# Side-chain replacements in a minibinder against a DUF427 protein

The site on this DUF427 domain-containing protein from Alphaproteobacteria mixes nonpolar side chains with charged residues and exposed backbone. A binder must cover the greasy surface without leaving nearby polar groups deprived of both water and partners.

Target sequence: MSATTIGHPAFKDAIRNPANADHLMVLQPVDRPVEIQLAGRTIARTTQAIRLVEIGRGVYPPRIYLPLADATVPLETVDKSTHCPLKGDAVYHAVDGVEVGWSYKSLDFAAAIDGLISFDGPTIRMIEDESTED

Starting minibinder, 67 residues: QRYRYSRRQRRFLAAVREALRDIPPGDRLGFLEAIAALLLRKRMRFESEREFRRLYAEAMREYEARQ

A model of the two together, with the target as the first chain:
Amino acid sequence: MSATTIGHPAFKDAIRNPANADHLMVLQPVDRPVEIQLAGRTIARTTQAIRLVEIGRGVYPPRIYLPLADATVPLETVDKSTHCPLKGDAVYHAVDGVEVGWSYKSLDFAAAIDGLISFDGPTIRMIEDESTED
Amino acid sequence: QRYRYSRRQRRFLAAVREALRDIPPGDRLGFLEAIAALLLRKRMRFESEREFRRLYAEAMREYEARQ
């Protein structure tokens, strides 16, 4: 055995980079409604959010992803793209000219995140039901 | 790349990076695994810095107990 592979039971359902099995993510359902606000304005609401935990060069902060279809306002495409060997090609989105997040055109082994958006920005607030601090 | 992190997320990343400096290279994957497993088990939201700091302390205690 020439390489270490993460094998902890918590990662049994992990989606792994085929070129590096220690580069991985795990998706957990968020079992509560999630609302996204941009500067106090609701821009998405969903019951289908997932929490993504990723190991790469470190452990990344958990992130909420949710279906693009659950956006409640028009999303503009930003002329920007990045690539992740685990998640695929990121498409960046804006609302009223303000960049608000990204979604993935996923790689075939990571179809579970295809078309899911994660919101981010200084005026983005994420509210999980029964909590007002997100 | 998705390099836009909140202040809380940046502090979390910095804390993990700092902790790794004190861990021998051969043990680093195991330490990252411990943190990630705790995040999954606790279903942590990334916006609670207090939960992140508690998680980090717990992972360090588990690592130190194995030395």
């Amino acid at each position: 055995m020439s390489a270490t592979t993460i094998g902890h039971p918590a990662f049994k359902d992990a989606i792994r980079n085929p070129a590096n099995a220690d580069h991985l993510m795990v998706l957990q359902p968020v079992d509560r409604p999630v609302e996204i606000q941009l500067a106090g304005r609701t821009i998405a609401r969903t019951t289908q959010a997932i929490r993504l935990v990723e190991i790469g060069r470190g452990v990344y902060p958990p992130r909420i992803y949710l279906p693009l279809a659950d956006a409640t306002v028009p999303l503009e495409t930003v002329d920007k793209s990045t690539h992740c060997p685990l998640k695929g090609d990121a498409v960046y989105h804006a609302v009223d000219g303000v960049e608000v997040g990204w979604s993935y055109k996923s790689l075939d082994f990571a179809a579970a995140i295809d078309g899911l958006i994660s919101f981010d920005g200084p005026t983005i607030r994420m509210i999980e039901d029964e909590s007002t601090e997100d | 790349q998705r390099y836009r992190y909140s202040r809380r997320q940046r502090r979390f990343l910095a804390a993990v990076r700092e902790a790794l400096r004190d861990i021998p290279p051969g043990d680093r994957l195991g330490f990252l695994e411990a943190i990630a497993a705790l995040l999954l088990r606790k279903r942590m939201r990334f916006e609670s810095e207090r939960e992140f700091r508690r998680l980090y302390a717990e992972a360090m205690r588990e690592y130190e107990a194995r030395q």

All structures and binding effects described here were predicted by computation, not measured. Each candidate carried script-chosen replacements in the binder and was compared with its parent, the best design so far. Replacements were carried forward only where stated.

## Candidate 1

Changing glutamate 33 to lysine and leucine 40 to phenylalanine made predicted binding weaker. In the binder's second helix, Glu33 had rested against target Phe11, and Leu40 against target Val26, Gln28 and Val53. The candidate could not be placed reliably, so neither charge reversal nor added bulk could be singled out.

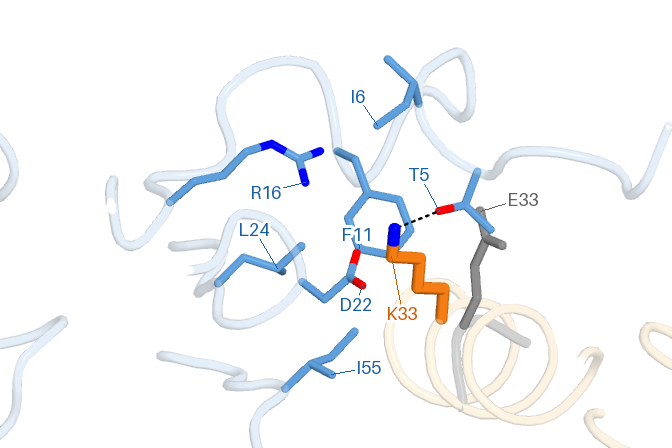
Glutamate 33 to lysine, with the old side chain gray, the new one orange and target residues, including Phe11 and Arg16, blue. In every panel, a dashed line is a polar contact in that particular model; the text goes by what most predictions agree on, which may be fewer bonds.

## Candidate 2

With leucine 32 to lysine and phenylalanine 46 to proline, predicted binding was stronger, and both were kept. Lys32 preserved the second helix's contacts with target Gly58 and Val59, added Ile55 and hydrogen-bonded to the Gly56 backbone. Lysine's hydrocarbon stem and polar tip plausibly suited this loop, although its effect was not isolated. Pro46, in a binder loop, only grazed target Pro62, where phenylalanine had packed.

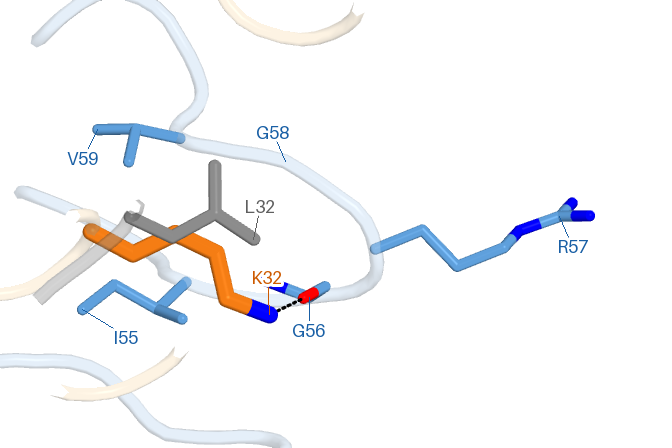
Leucine 32 to lysine, beside target Ile55 through Val59.

## Candidate 3

The single replacement of phenylalanine 52 to tryptophan gave stronger predicted binding and was retained. Neither third-helix residue touched the target consistently. The binder shifted and its Leu39 regained contact with target Val53, suggesting an indirect effect.

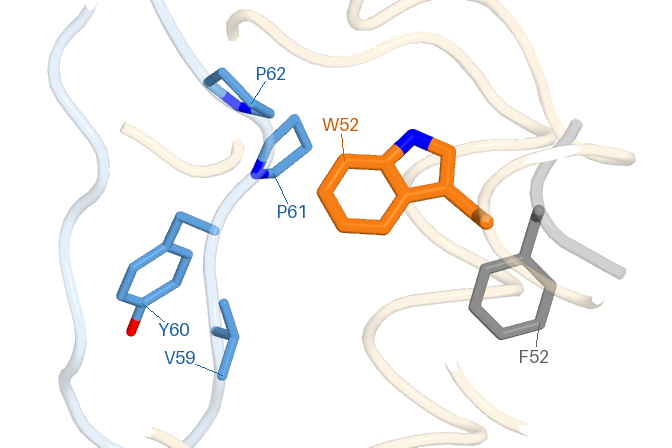
Phenylalanine 52 to tryptophan, with target Val59 through Pro62.

## Candidate 4

Tyrosine 5 to phenylalanine, together with leucine 38 to tryptophan, weakened predicted binding. Tyr5 in the first helix had lain against target Tyr60 and Pro61, whereas phenylalanine scarcely reached Pro61. Position 38 made no lasting contact in either form. The binder moved and its Leu39 left target Val53, so poorer packing may have contributed.

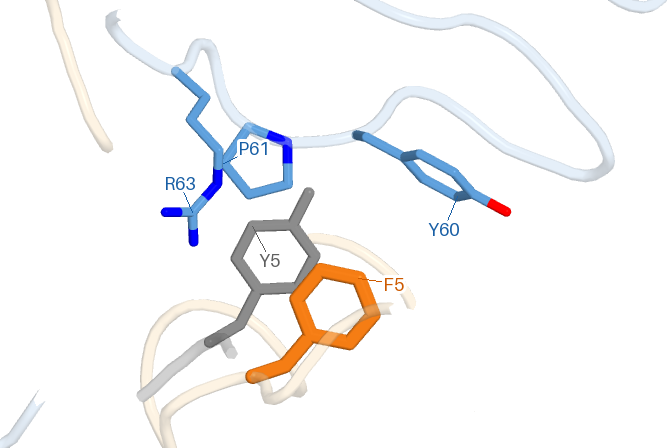
Tyrosine 5 to phenylalanine, near target Tyr60, Pro61 and Arg63.

## Candidate 5

After glutamate 33 to leucine and arginine 43 to valine, predicted binding was much weaker. Leu33 added contact with target Ile6 but gave up a salt bridge to target Arg16. Val43, in the binder's loop, removed a positive charge near target Arg51. Any relief was apparently outweighed, perhaps by the missing bridge or the separation of binder Leu39 from target Val53.

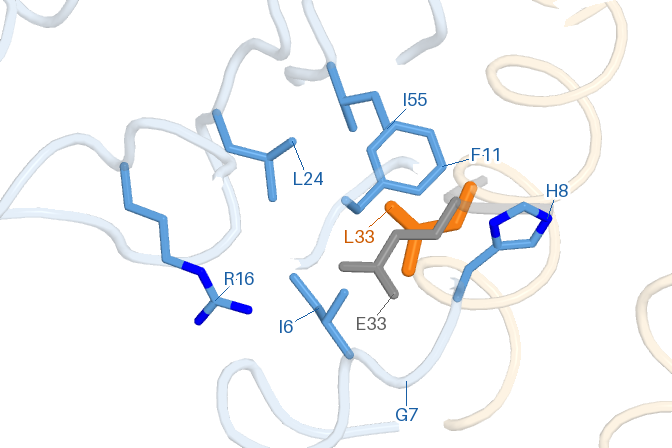
Glutamate 33 to leucine, among target Ile6, Phe11, Arg16 and Ile55.

## Candidate 6

Glutamate 33 to glutamine and glutamate 47 to proline produced much stronger predicted binding and were carried forward. Gln33 also gave up the salt bridge, but its neutral amide suited a partly polar patch: it hydrogen-bonded to the target's Thr4 backbone and met Thr5, His8 and Phe11. Pro47 brushed target Pro62 and may have stiffened the binder's loop. In the shifted complex, binder Gln1 paired backbones with target Glu128, and binder Arg2 lay against target Arg125 and Ile127. Neither replacement could be credited alone.

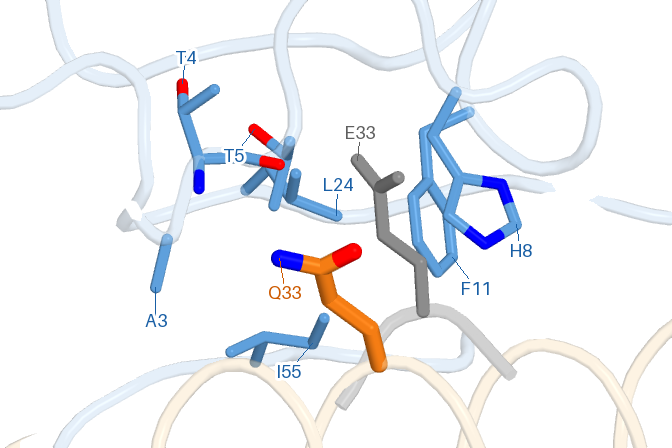
Glutamate 33 to glutamine, with target Thr4, Thr5, His8 and Phe11.

## Candidate 7

Combining phenylalanine 12 to glutamate with arginine 45 to tyrosine left predicted binding far weaker. Phe12 in the first helix had covered target Val59, Tyr60 and Pro61, a largely nonpolar surface that glutamate failed to engage. That loss plausibly outweighed the new contacts of loop residue Tyr45 with target Ile64 and Met126.

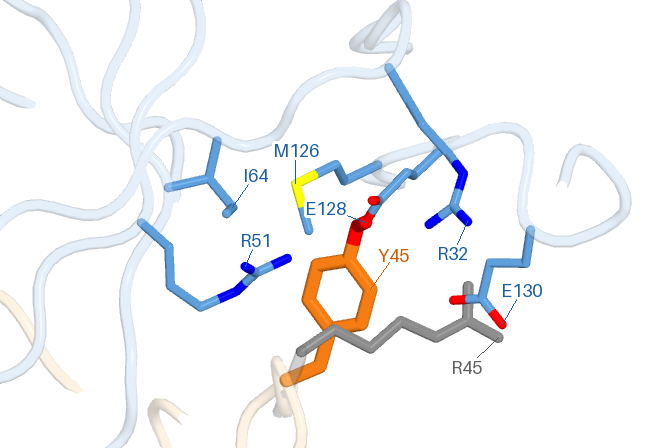
Arginine 45 to tyrosine, near target Ile64, Met126 and Glu128.

## Candidate 8

For glutamine 33 to isoleucine with leucine 39 to glutamate, predicted binding was much weaker. No dependable arrangement of the complex emerged. Isoleucine's side chain cannot hydrogen-bond to target Thr4, and glutamate would put charge where Leu39 had met target Val53 and Pro62; either could have mattered.

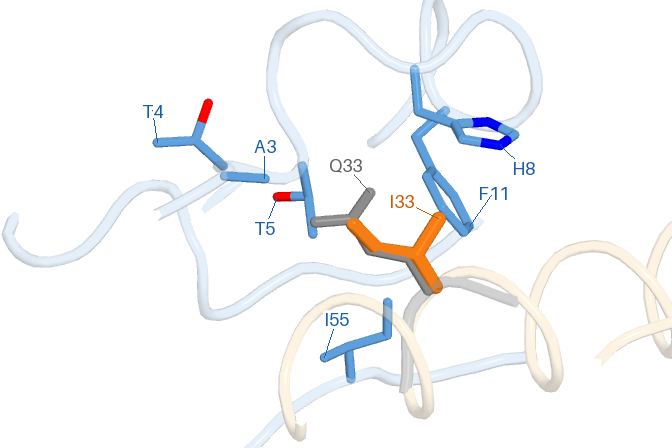
Glutamine 33 to isoleucine, beside target Thr4, His8 and Phe11.

## Candidate 9

Tyrosine 3 to phenylalanine and methionine 44 to arginine greatly weakened predicted binding. Tyr3, in the binder's short strand, had paired backbones with target Met126 and hydrogen-bonded to Glu128; Phe3 held neither. In the binder's loop, Arg44 lost methionine's backbone hydrogen bond to target Arg51 and made only glancing contacts. A positive charge may have been unwelcome there.

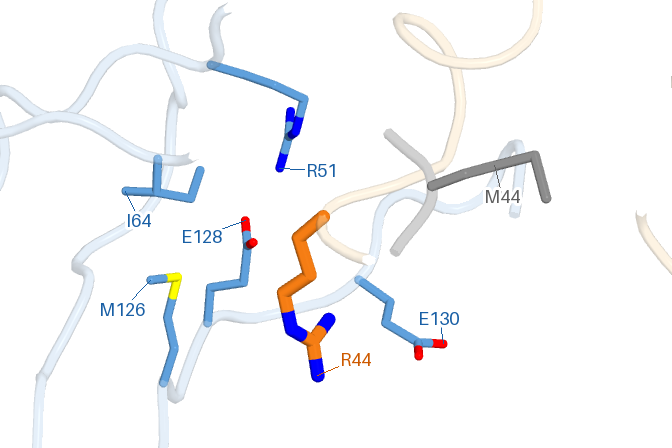
Methionine 44 to arginine near target Arg51 and Glu128, with the old binder overlaid on the new pose.

## Candidate 10

Tyrosine 3 to glutamine with leucine 39 to valine left predicted binding about the same, and neither was kept. The binder's strand again disengaged, and the shorter Val39 touched target Pro62 but not Val53. New contacts, including binder Tyr5 with target Pro61 and binder Val16 with target Val59, may have compensated.

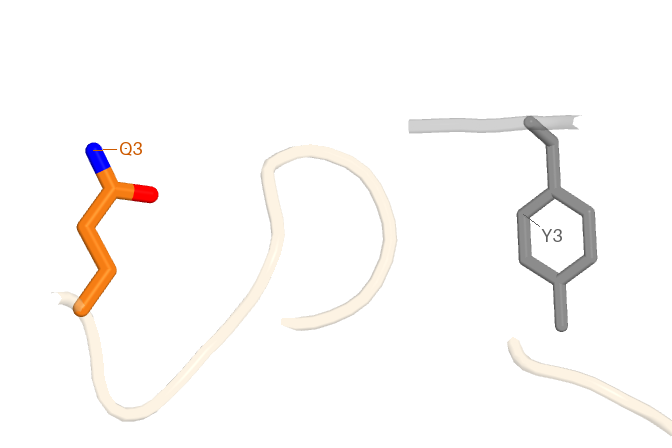
Tyrosine 3 to glutamine, overlaid in the new pose, with no target residue close enough to draw.

## Candidate 11

Following glutamine 1 to histidine and proline 46 to phenylalanine, predicted binding was weaker. His1 lost the backbone pairing with target Glu128, and neighbouring strand contacts went too. The restored Phe46 leaned on target Pro61 in a shifted complex, apparently without making up the difference.

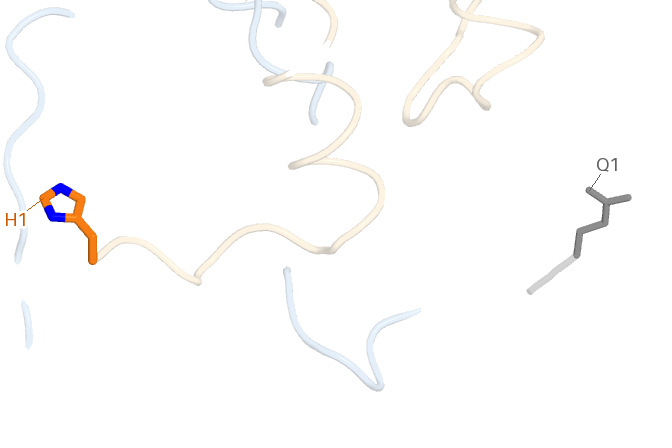
Glutamine 1 to histidine, overlaid in the new pose, with no target residue nearby.

## Candidate 12

Tyrosine 3 to valine plus alanine 37 to methionine resulted in far weaker predicted binding. Val3 met target Trp102 instead of Met126 and Glu128, while Met37 in the second helix pressed against target His8, which alanine had only skimmed. Strand contacts had also vanished in candidate 10, so their loss alone did not explain the drop.

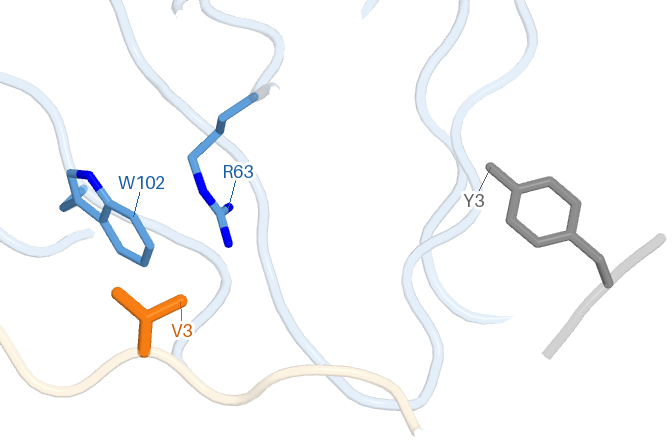
Tyrosine 3 to valine, overlaid in the new pose, near target Arg63 and Trp102.

## Candidate 13

With arginine 2 to glutamine and tyrosine 5 to leucine, predicted binding became much weaker. Arg2 had contacted target Arg125 and Ile127, and Tyr5 had nestled against target Arg63, Ile64 and Met126, hydrogen-bonding to the Ile64 backbone. Afterwards Gln2 merely grazed target Tyr60, and Leu5 found no stable partner, perhaps for want of tyrosine's ring and hydroxyl.

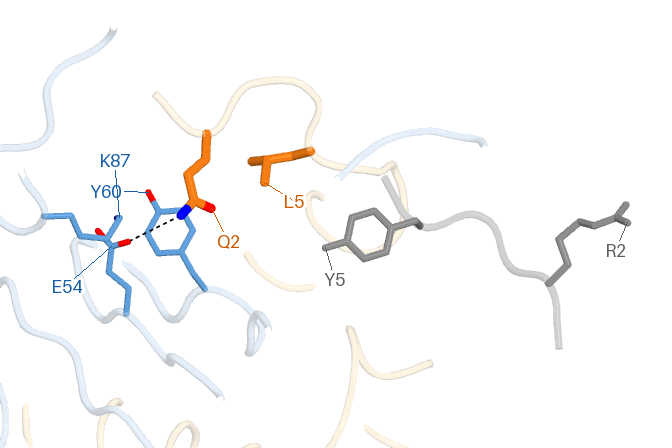
Tyrosine 5 to leucine and arginine 2 to glutamine, overlaid in the new pose, with target Glu54, Tyr60 and Lys87.

## Candidate 14

Leucine 20 to phenylalanine and arginine 45 to tyrosine gave weaker predicted binding. Both looked locally useful: Phe20 in the first helix settled on target Gly58, and Tyr45 reached target Ile64 and Met126 and hydrogen-bonded to Glu128. The cost may have lain elsewhere, since binder Gln9 and Met44 lost hydrogen bonds to target Arg63 and Arg51, respectively.

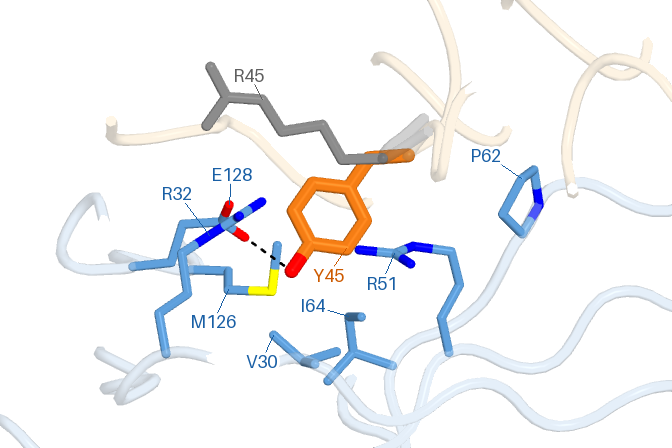
Arginine 45 to tyrosine, among target Arg51, Ile64, Met126 and Glu128.

## Candidate 15

Leucine 29 to glutamine and alanine 37 to glutamate strengthened predicted binding, and both second-helix replacements were kept. Leu29 had touched target Ala3, Thr4 and Asp22. Gln29 instead hydrogen-bonded to the Asp22 backbone, plausibly a better match for this polar spot. Glu37 made fuller contact with target His8 and Phe11 than alanine had.

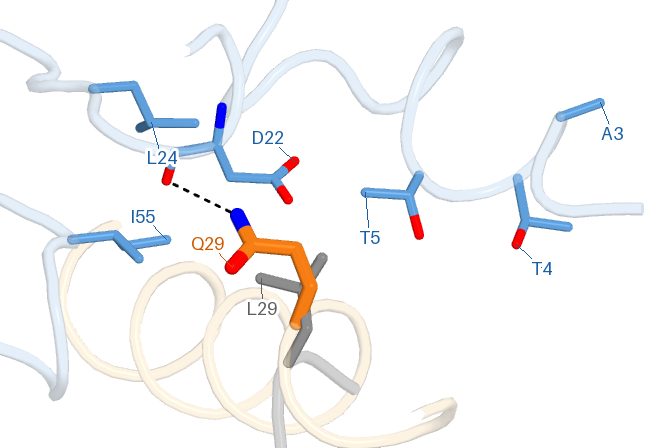
Leucine 29 to glutamine, near target Ala3, Thr4 and Asp22.

## Candidate 16

Reverting glutamate 37 to alanine left predicted binding essentially unchanged, so Glu37 stayed. Alanine kept contact with target Phe11 but not His8. This pointed to binder Gln29 as the main source of the preceding gain.

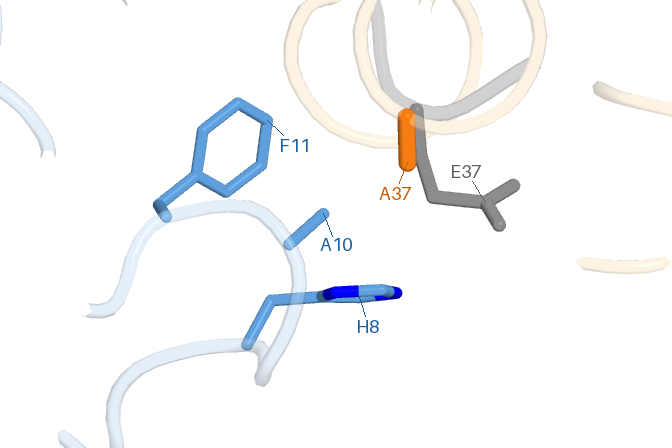
Glutamate 37 to alanine, beside target His8, Ala10 and Phe11.

## Candidate 17

The pairing of arginine 4 to lysine with valine 16 to threonine yielded weaker predicted binding. Lys4, just after the binder's strand, still placed positive charge beside target Arg125. Thr16 in the first helix retained target Val59 but lost Gly58, and its hydroxyl may have suited that nonpolar contact poorly.

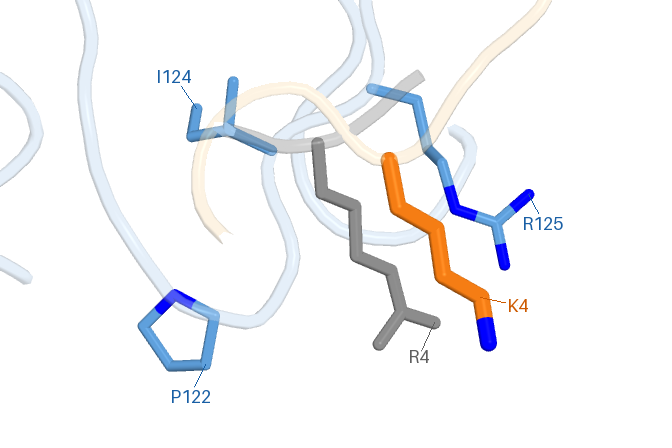
Arginine 4 to lysine, with target Pro122, Ile124 and Arg125.

## Candidate 18

Tyrosine 3 to leucine and serine 6 to threonine made no appreciable difference to predicted binding and were not adopted. The binder's strand let go of target Met126 and Glu128, and position 6 in the first helix lost its faint contact with target Asp120. Binder Arg2 also left the like-charged target Arg125, possibly offsetting these losses.

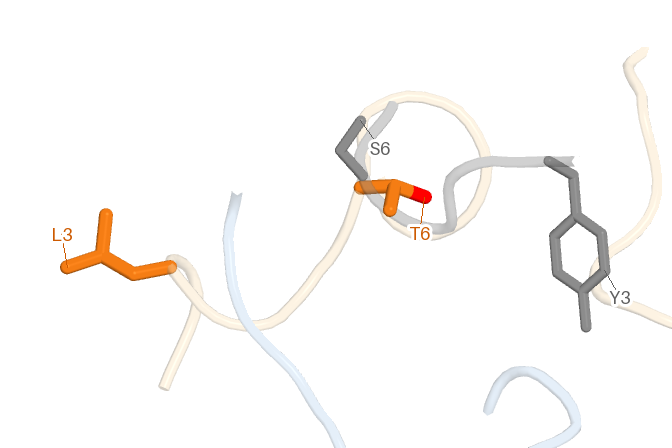
Tyrosine 3 to leucine and serine 6 to threonine, overlaid in the new pose, with no target residue nearby.

## Candidate 19

With phenylalanine 12 to tryptophan and glutamate 37 to valine, predicted binding was weaker. Trp12 kept the ring contacts and added a hydrogen bond to the target's Val59 backbone, while Val37 still met target His8 and Phe11. However, binder Leu13 and Val16 lost target Pro61 and Val59, respectively, suggesting that the larger ring displaced its neighbours.

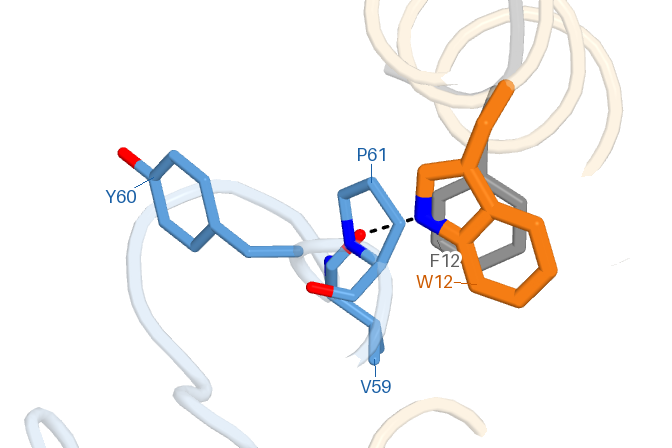
Phenylalanine 12 to tryptophan, against target Val59, Tyr60 and Pro61.

## The final design and what the target favors

Candidate 15 was the best overall, with much stronger predicted binding than the start and a confidently modelled interface. It had acquired Gln29, Lys32, Gln33, Glu37, Pro46, Pro47 and Trp52.

Final sequence: QRYRYSRRQRRFLAAVREALRDIPPGDRQGFKQAIAELLLRKRMRPPSEREWRRLYAEAMREYEARQ

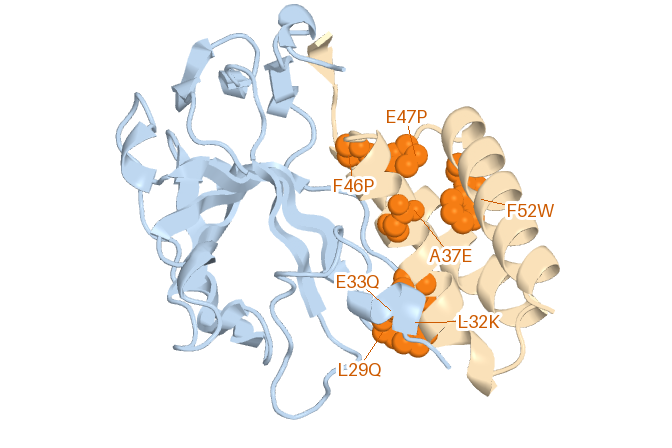
The final complex, with the target pale blue, the binder pale orange and side chains that differ from the start as orange spheres.

The predictions favored a nonpolar core: binder Phe12, Leu13, Val16 and Ile35 over the target's Gly58 to Pro61 loop, binder Ala36 against target Phe11 and Ile55, and binder Leu39 and Leu40 around target Val53. At its rim, they favored polar side chains able to reach target backbone, namely Gln29, Lys32 and Gln33, although the last made only packing contacts in the final model. Tyrosine was preferred at binder position 5, and Trp52 appeared to help indirectly. Position 37 accepted alanine or glutamate, and the strand pairing with target Met126 and Glu128 was sometimes dispensable.

The predictions disfavored candidates with charge at binder positions 12 or 39, tryptophan at 12, threonine at 16, tyrosine at 45, or lysine, leucine or isoleucine at 33, though each was tested only alongside another replacement. Overall, they favored preserving the core's fit over adding contacts that disturbed it.